What is the target? It is a GPW/gp25 family protein from Kordiimonadales, and the sequence shown may be one domain of it. The family takes its name from phage proteins, including gp25 of the phage T4 baseplate.

Target sequence: MVTLEEDIVQSLIILLGTTPGERPMRPDYGCDLHRYLFEELDDSLCRYLRNLIQIAINRYEPRIDLNSVEYRADTAIGLIEFDIVYSVRTTSKVGNIVYPLYLEGGQPA

Where does the binder sit? It lies over helical residues running from Ser44 to Arg59 and reaches neighbouring strands at Asp65 to Tyr71 and at Val94, plus Arg89 in a loop. The helical part is rich in positive charge, with Arg47, Arg50 and Arg59, but it also offers Tyr48 and Ile55 for packing.

What is the binder? It is a nanobody, a single antibody domain that makes contact through three loops (CDR1, CDR2 and CDR3) and, here, through its framework too. Residues are numbered sequentially along each chain shown.

Starting binder sequence: QVQLQESGGGLVQAGGSLRLSCAASGSIGSIIGRTWYRQAPGKQREWVATMLGDGTTDYASSVEGRFTLSRDNAKNTVYLQMNSLKPEDTAVYYCNLDDDDGEYWGQGTQVTVSS

Predicted starting complex, target first:
Amino acid sequence: MVTLEEDIVQSLIILLGTTPGERPMRPDYGCDLHRYLFEELDDSLCRYLRNLIQIAINRYEPRIDLNSVEYRADTAIGLIEFDIVYSVRTTSKVGNIVYPLYLEGGQPA
Amino acid sequence: QVQLQESGGGLVQAGGSLRLSCAASGSIGSIIGRTWYRQAPGKQREWVATMLGDGTTDYASSVEGRFTLSRDNAKNTVYLQMNSLKPEDTAVYYCNLDDDDGEYWGQGTQVTVSS
């Protein structure tokens, strides 16, 4: 049996890992992060993906109030880590996850 | 460089309305998003609403139905219309602009909702 807090974490991971269109009964569900796997890692891309994450969470995870999404990037390995901070509505407890996204695109030539 | 100028904050009774403005000036690139955040004393900053460059809007569930984003592209200004205000909406409201060159923040404007 998972706690509410554990279930929310699992739901966020599933949401962010799901590409829209993968779920026939919920074609808008997900976050289109994988569309950008072959893009060059730069700060503009990170900010765009952060905004996509904010919107997806607000639409599809109603048990939380989203506080912030911050990011840090490691261009040497193509990694963006999103630090997602939220408040659980029923308990008012603050939670957070770090969601890693590894880009397969090359570094700038 | 982009400068953001917030206005429209103040003191209002519960159930009242305010309209916040965030005017952008300077060398504004391709807009990725324009966002309002808020922070109450002793609490973490909270996302309120975002307008993407194409005009798509989304809102935190705590404000949906009560707050509305709009924009005036000729003035590079976004507005946050806040209706049916509650004491829980009391916070410093910050605007944020992401463009293709950087991320920019306003200074914050205080909104106080009395019961």

How is each effect judged? A structure prediction model supplies the complexes, and the scores it gives their interfaces are compared; structures and outcomes alike are computed, not measured. Each step tests one or two mutations on the working design, meaning the best one so far.

Does aspartate 98 to serine weaken or strengthen binding to the target?
Result: Neither; predicted binding holds steady, and the working design stays as it is. Asp98, in CDR3, packs against the target's Arg47, forms salt bridges with Arg47 and Arg50, and hydrogen-bonds to Asn51. Serine has no charge to offer those arginines, so a loss would be unsurprising. The variant's placement is uncertain, however, and the contacts do not explain the tie.

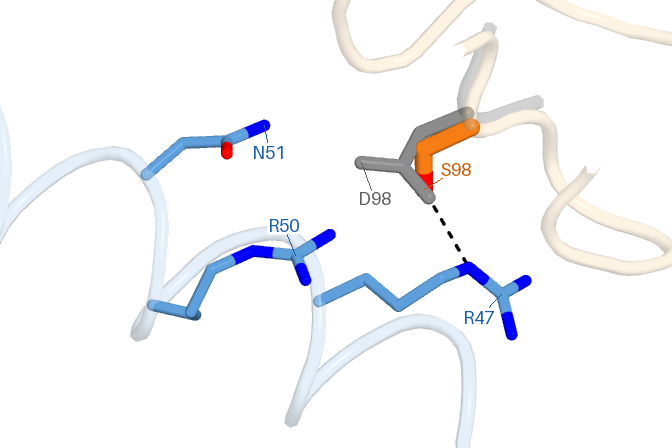
Aspartate 98 to serine, with the old side chain in gray, the new one in orange and the target's Arg47, Arg50 and Asn51 in blue. Dashes in these pictures mark polar contacts in a single prediction; the text goes by what most predictions agree on, which may be fewer bonds.

What does aspartate 58 to leucine do to the strength of the complex?
Result: Nothing notable is predicted, so Asp58 stays. This CDR2 residue packs on the target's Ile55, hydrogen-bonds to Asn58 and forms a salt bridge with Arg59. Leucine cannot make the salt bridge, though its nonpolar side chain could suit Ile55. That may be a roughly even trade, but the model gives no reliable position for the variant to confirm it.

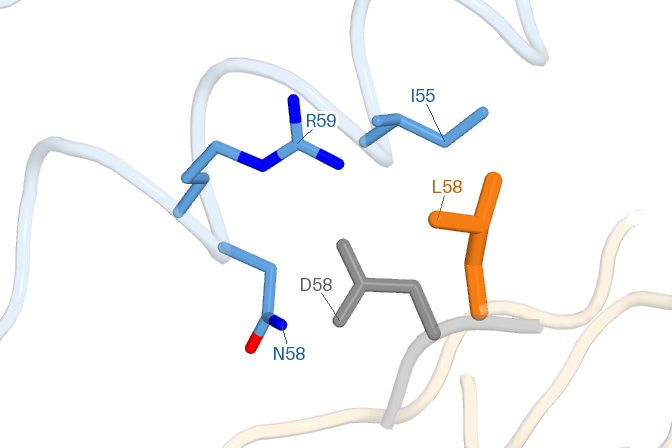
Aspartate 58 to leucine, shown with the target's Ile55, Asn58 and Arg59.

Should I expect aspartate 100 to histidine together with glutamate 103 to tyrosine to boost binding?
Result: No, expect a decline; the pair is predicted to be plainly worse and is not kept. Both residues are in CDR3. Glu103 forms a salt bridge with the target's Arg50, while Asp100 only grazes Ser44 and Arg47. The likely cost is negative charge removed from beside arginines. The variant has no dependable pose, and the two mutations cannot be judged separately.

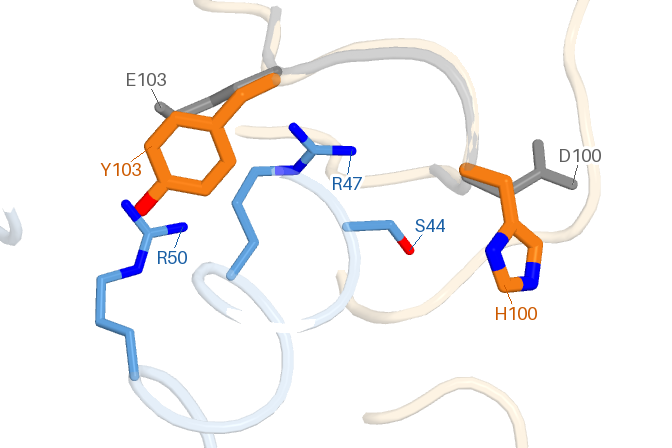
Aspartate 100 to histidine and glutamate 103 to tyrosine, laid onto the earlier design's pose, with the target's Ser44, Arg47 and Arg50.

Does the variant with glycine 33 to tyrosine and aspartate 58 to tyrosine show enhanced affinity over the working design?
Result: No, its predicted affinity is comparable, and neither mutation is carried forward. Gly33, in CDR1, has no lasting contact with the target. Asp58 has its packing on Ile55, its hydrogen bond to Asn58 and its salt bridge with Arg59. Tyrosine at 58 gives up the charge but brings an aromatic ring that can pack. Whether it does so here is unclear, since the variant is not placed with confidence.

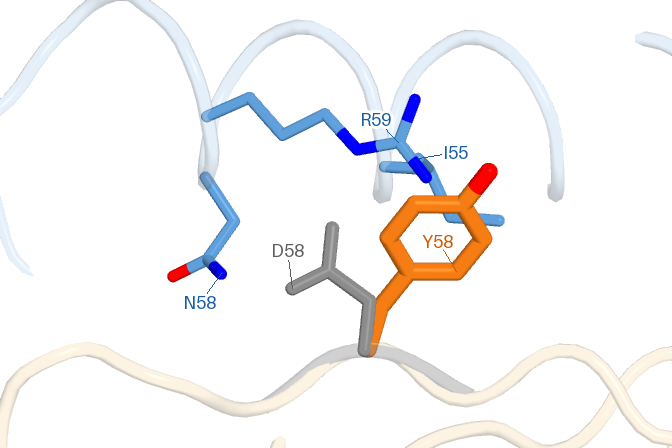
Aspartate 58 to tyrosine, laid onto the earlier design's pose, with the target's Ile55, Asn58 and Arg59.

Would one anticipate the tyrosine 59 to asparagine variant to bind the target less well than the working design?
Result: No; the prediction is for much better binding, and Asn59 joins the working design. Residue 59, in CDR2, hydrogen-bonds to the target's Asn58 through its backbone, so the bond survives the change of side chain. Elsewhere, the backbone of Gly102 in CDR3 gains a hydrogen bond to Arg47. Asparagine is smaller and more polar than tyrosine, which may suit this spot, but the contacts only partly account for so large a predicted gain.

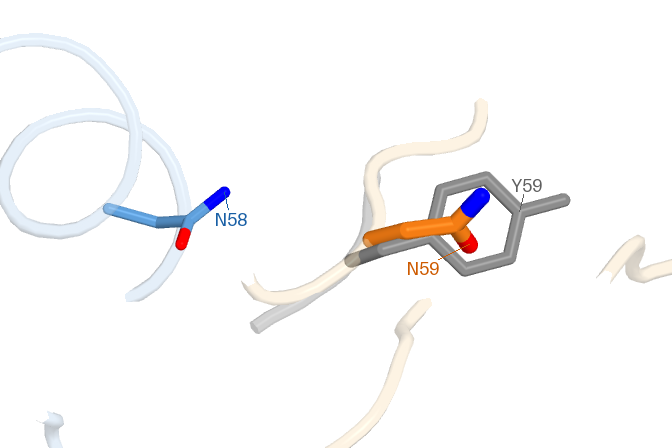
Tyrosine 59 to asparagine, shown with the target's Asn58.

Does aspartate 99 to threonine weaken or strengthen binding to the target?
Result: It strengthens predicted binding, by a plain margin, and Thr99 is carried forward. This CDR3 residue hydrogen-bonds to the target's Arg47 through its backbone, both before and after. The listed contacts therefore do not explain the gain. One possibility is that a polar, uncharged side chain sits more easily here, among the neighbouring aspartates of the binder's own loop.

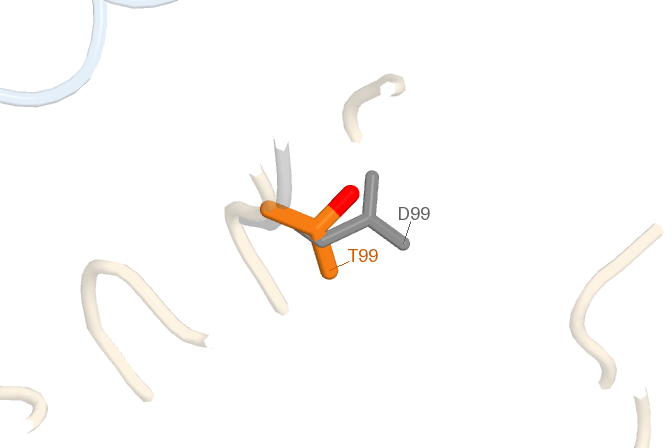
Aspartate 99 to threonine, with no target residue close enough to be drawn.

What does isoleucine 32 to histidine do to the strength of the complex?
Result: It is predicted to weaken it greatly, so Ile32 stays. In the working design this CDR1 residue packs on the target's Ser44, Arg47 and Tyr48. Histidine is more polar and probably a poorer packing partner there. The model no longer settles on a clear pose, so the new contacts cannot be read.

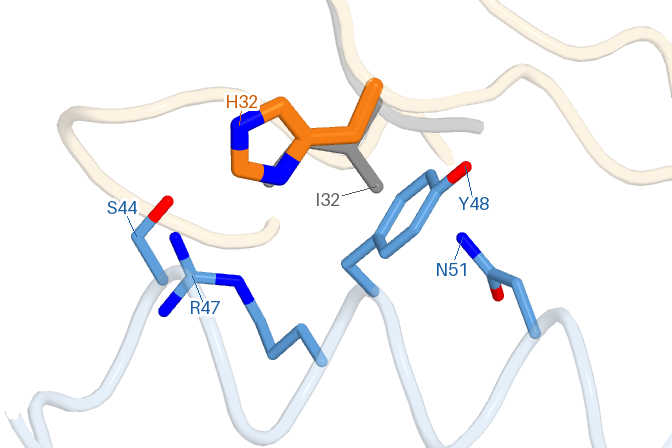
Isoleucine 32 to histidine, shown with the target's Ser44, Arg47, Tyr48 and Asn51.

Should I expect threonine 35 to serine to boost binding?
Result: No, expect a large decline in predicted binding; Thr35 stays. This CDR1 residue makes only slight contact with the target's Asn51 and Gln54, and serine does the same. Serine keeps the hydroxyl but lacks threonine's methyl group, so a little nonpolar bulk is lost. That could contribute, yet the contacts do not explain a drop of this size.

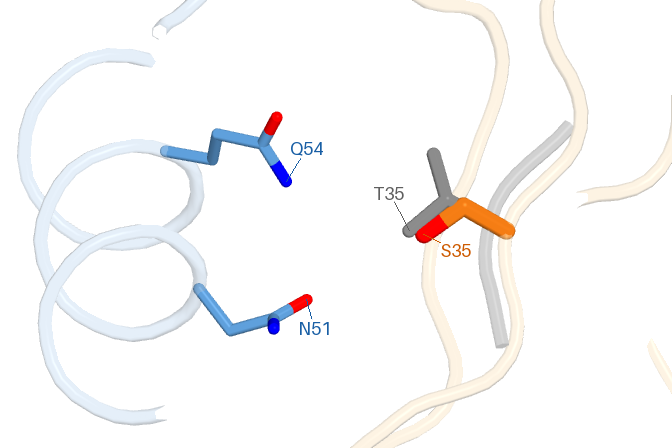
Threonine 35 to serine, shown with the target's Asn51 and Gln54.

Does the threonine 50 to lysine variant show enhanced affinity over the working design?
Result: No, its predicted affinity is greatly diminished, and Thr50 stays. In CDR2, Thr50 hydrogen-bonds to the target's Gln54. Lysine keeps that bond, adds one to Asn51, and packs on Asn51, Gln54 and Ile55; Asp98 also regains a salt bridge with Arg47. Against this, Gln44 no longer packs on Val94, Arg45 loses its salt bridge with Glu70, and Trp47 loses its backbone bond to Leu66. Probably the longer side chain gains contacts locally while disturbing the framework's side of the interface.

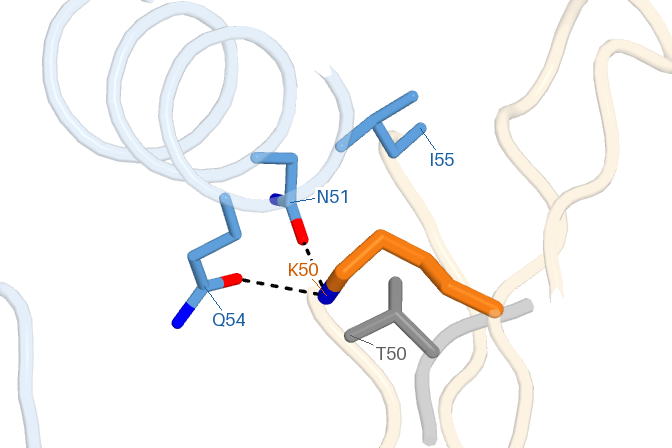
Threonine 50 to lysine, shown with the target's Asn51, Gln54 and Ile55.

Would one anticipate the variant with threonine 99 to leucine and aspartate 101 to histidine to bind the target less well than the working design?
Result: Yes, much weaker binding is predicted, and neither mutation is kept. Both sit in CDR3. The backbone of residue 99 still hydrogen-bonds to the target's Arg47, and residue 101 still has only a light touch on that arginine. Glu103 now packs on Arg47, while Ile32 stops doing so. Leucine is bulkier than threonine and nonpolar, which may matter, but this pair cannot show which mutation does the harm.

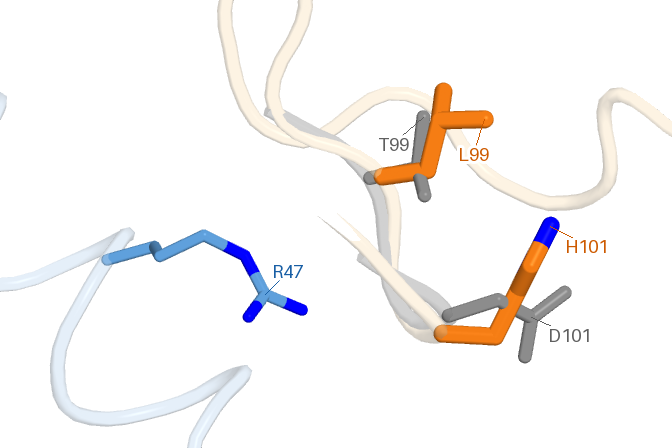
Threonine 99 to leucine and aspartate 101 to histidine, shown with the target's Arg47.

Does isoleucine 32 to tyrosine with aspartate 98 to histidine weaken or strengthen binding to the target?
Result: It weakens predicted binding greatly, so both original residues stay. Ile32 packs on the target's Ser44, Arg47 and Tyr48. Asp98 packs on Arg47, forms a salt bridge with Arg50 and hydrogen-bonds to Asn51. The pair replaces a compact nonpolar side chain and removes a negative charge, and either could hurt. With no trustworthy pose, the shares stay unknown.

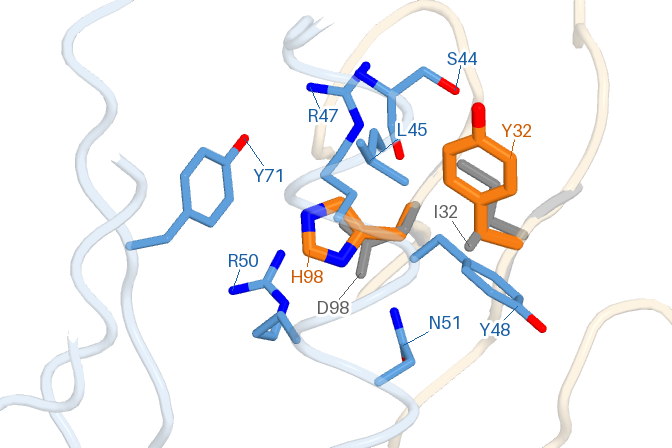
Isoleucine 32 to tyrosine and aspartate 98 to histidine, laid onto the earlier design's pose, with the target's Ser44, Leu45, Arg47, Tyr48, Arg50, Asn51 and Tyr71.

What does glycine 29 to serine do to the strength of the complex?
Result: Nothing notable is predicted, and Gly29 stays. This CDR1 position has no lasting contact with the target before or after the mutation. A small polar side chain away from the interface would be expected to matter little.

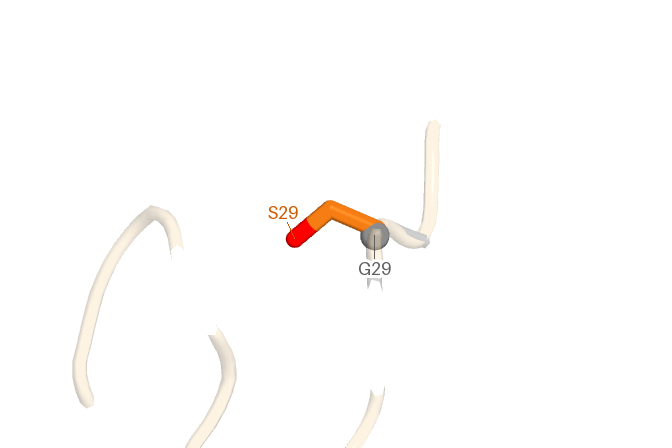
Glycine 29 to serine, with no target residue close enough to be drawn.

Should I expect threonine 99 to valine to boost binding?
Result: No, expect a large decline in predicted binding; Thr99 stays. The backbone hydrogen bond to the target's Arg47 persists, and there are even gains elsewhere: Gln44 packs on Asn67, and the backbone of Ser61 bonds to Asn58. Valine is close to threonine in size but lacks its hydroxyl, so polarity at this position probably matters, though no listed contact shows how.

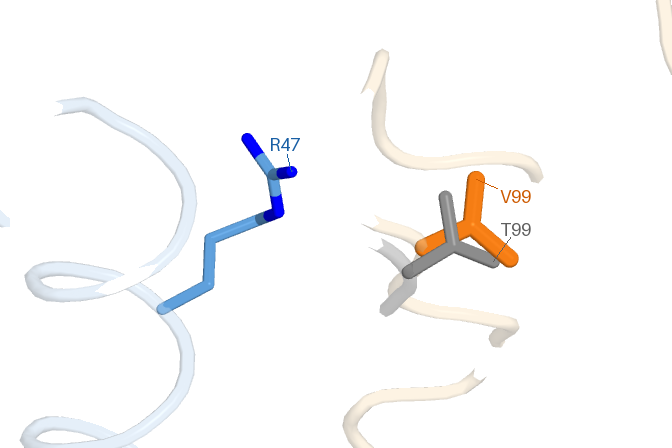
Threonine 99 to valine, shown with the target's Arg47.

Does the variant with isoleucine 32 to glutamate and glutamate 103 to aspartate show enhanced affinity over the working design?
Result: No, its predicted affinity is greatly diminished, and neither mutation is kept. Ile32 packs on the target's Ser44, Arg47 and Tyr48; Glu103 forms a salt bridge with Arg50. Aspartate keeps the charge at 103 on a shorter side chain, while glutamate puts a charge where a nonpolar group was packing. The change at 32 looks the more disruptive, but the pair does not isolate it, and the pose is unclear.

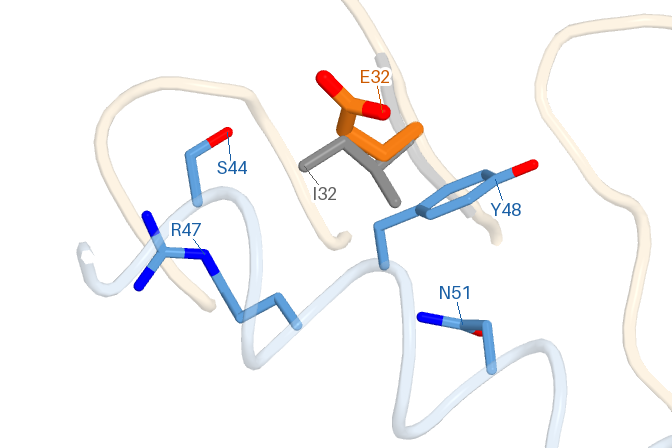
Isoleucine 32 to glutamate, laid onto the earlier design's pose, with the target's Ser44, Arg47, Tyr48 and Asn51.

Would one anticipate the isoleucine 32 to methionine variant to bind the target less well than the working design?
Result: Yes, the prediction is for much weaker binding, and Ile32 stays. Methionine packs only on the target's Tyr48, losing Ser44 and Arg47. Asp98 gains a salt bridge with Arg47 and Glu103 packs on it, but the backbone of Asp100 loses its hydrogen bond to the same arginine. Methionine is nonpolar too, so shape probably matters here as well as polarity: its long, unbranched chain does not replace isoleucine's packing.

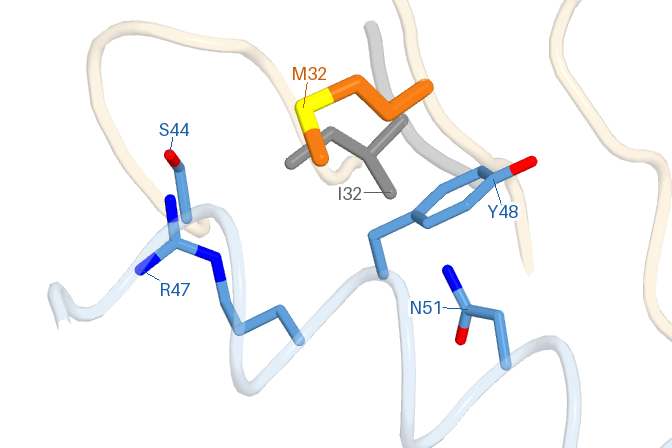
Isoleucine 32 to methionine, shown with the target's Ser44, Arg47, Tyr48 and Asn51.

Does aspartate 58 to glutamate with asparagine 96 to glutamine weaken or strengthen binding to the target?
Result: It strengthens predicted binding, by a plain margin, and both mutations are carried forward. Glu58 keeps the salt bridge with the target's Arg59, the hydrogen bond to Asn58 and the packing on Ile55 and Arg59, and it adds packing on Asn58. Residue 96, in CDR3, only brushes Arg50 before and after. Glutamate's extra length with the same charge may help, but the two mutations are not tested apart.

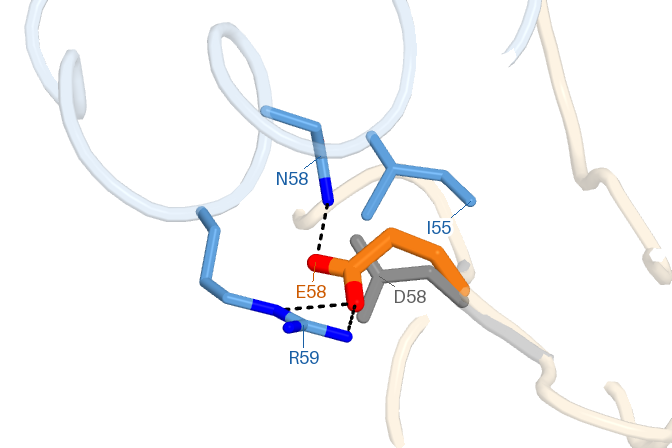
Aspartate 58 to glutamate, shown with the target's Ile55, Asn58 and Arg59.

What does aspartate 101 to glutamine do to the strength of the complex?
Result: Nothing notable is predicted, and Asp101 stays. This CDR3 residue touches the target's Arg47 only lightly, and so does glutamine. Removing the charge seems to cost little where the contact is this slight.

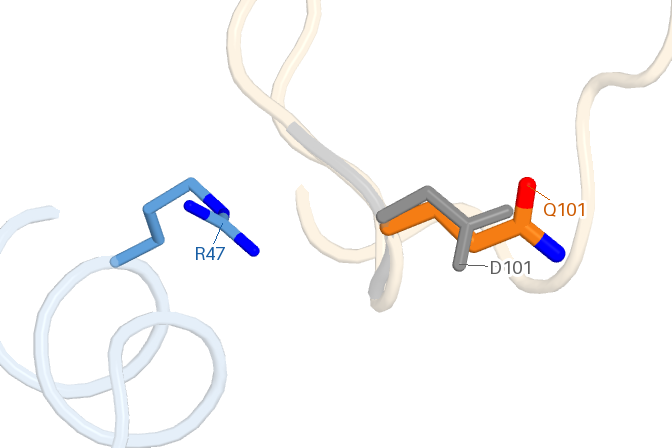
Aspartate 101 to glutamine, shown with the target's Arg47.

Which design ends up best? It is the one carrying tyrosine 59 to asparagine, aspartate 99 to threonine, aspartate 58 to glutamate and asparagine 96 to glutamine. It is predicted to bind far better than the start, with a confidently modelled interface.

Final binder sequence: QVQLQESGGGLVQAGGSLRLSCAASGSIGSIIGRTWYRQAPGKQREWVATMLGDGTTENASSVEGRFTLSRDNAKNTVYLQMNSLKPEDTAVYYCQLDTDDGEYWGQGTQVTVSS

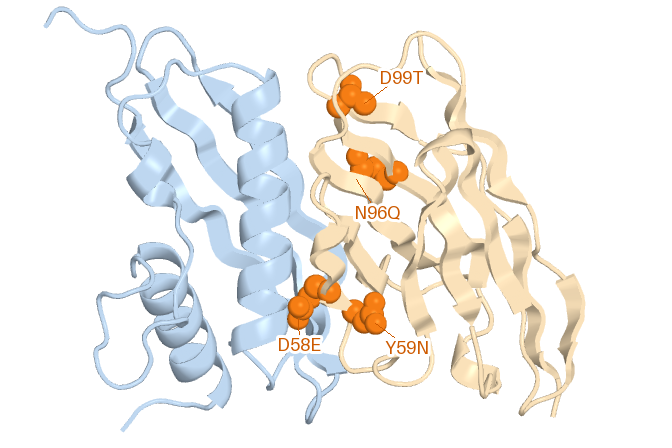
The whole final complex, with the target in pale blue, the binder in pale orange and the side chains that differ from the start as orange spheres.

What does this target want from a binder? The predictions favor a compact nonpolar side chain at 32, set against Ser44, Arg47 and Tyr48. Isoleucine serves best there: histidine and methionine each do much worse alone, and tyrosine and glutamate fail in pairs. Threonine is favored at 35 and 50, where serine and lysine respectively cost a great deal. At 99, threonine beats both aspartate and valine, so a small polar, uncharged side chain looks best, while the backbone reaches Arg47.

Where does negative charge belong? Acids at 58, 98 and 103 face Arg59, Arg47 and Arg50. Glutamate at 58 is the favored choice, though its gain came together with glutamine 96, and leucine there tied with aspartate in the starting design. Asp98 also tied with serine there, so its charge is a sensible default, not a proven need. Glu103 was changed only in losing pairs, so keeping it is the cautious choice.

What else helps, and what is best avoided? Asparagine is strongly favored over tyrosine at 59. Positions 29 and 101 tolerate the single changes tried, so they offer little leverage. In the framework, Arg45 pairs with Glu70 and Trp47 packs on Gln54, Asn58 and Leu66; neither residue was varied, but the lysine 50 result warns against gaining local contacts at their expense. The predictions favor avoiding polar or unbranched replacements at 32, nonpolar ones at 99, and a long charged side chain at 50.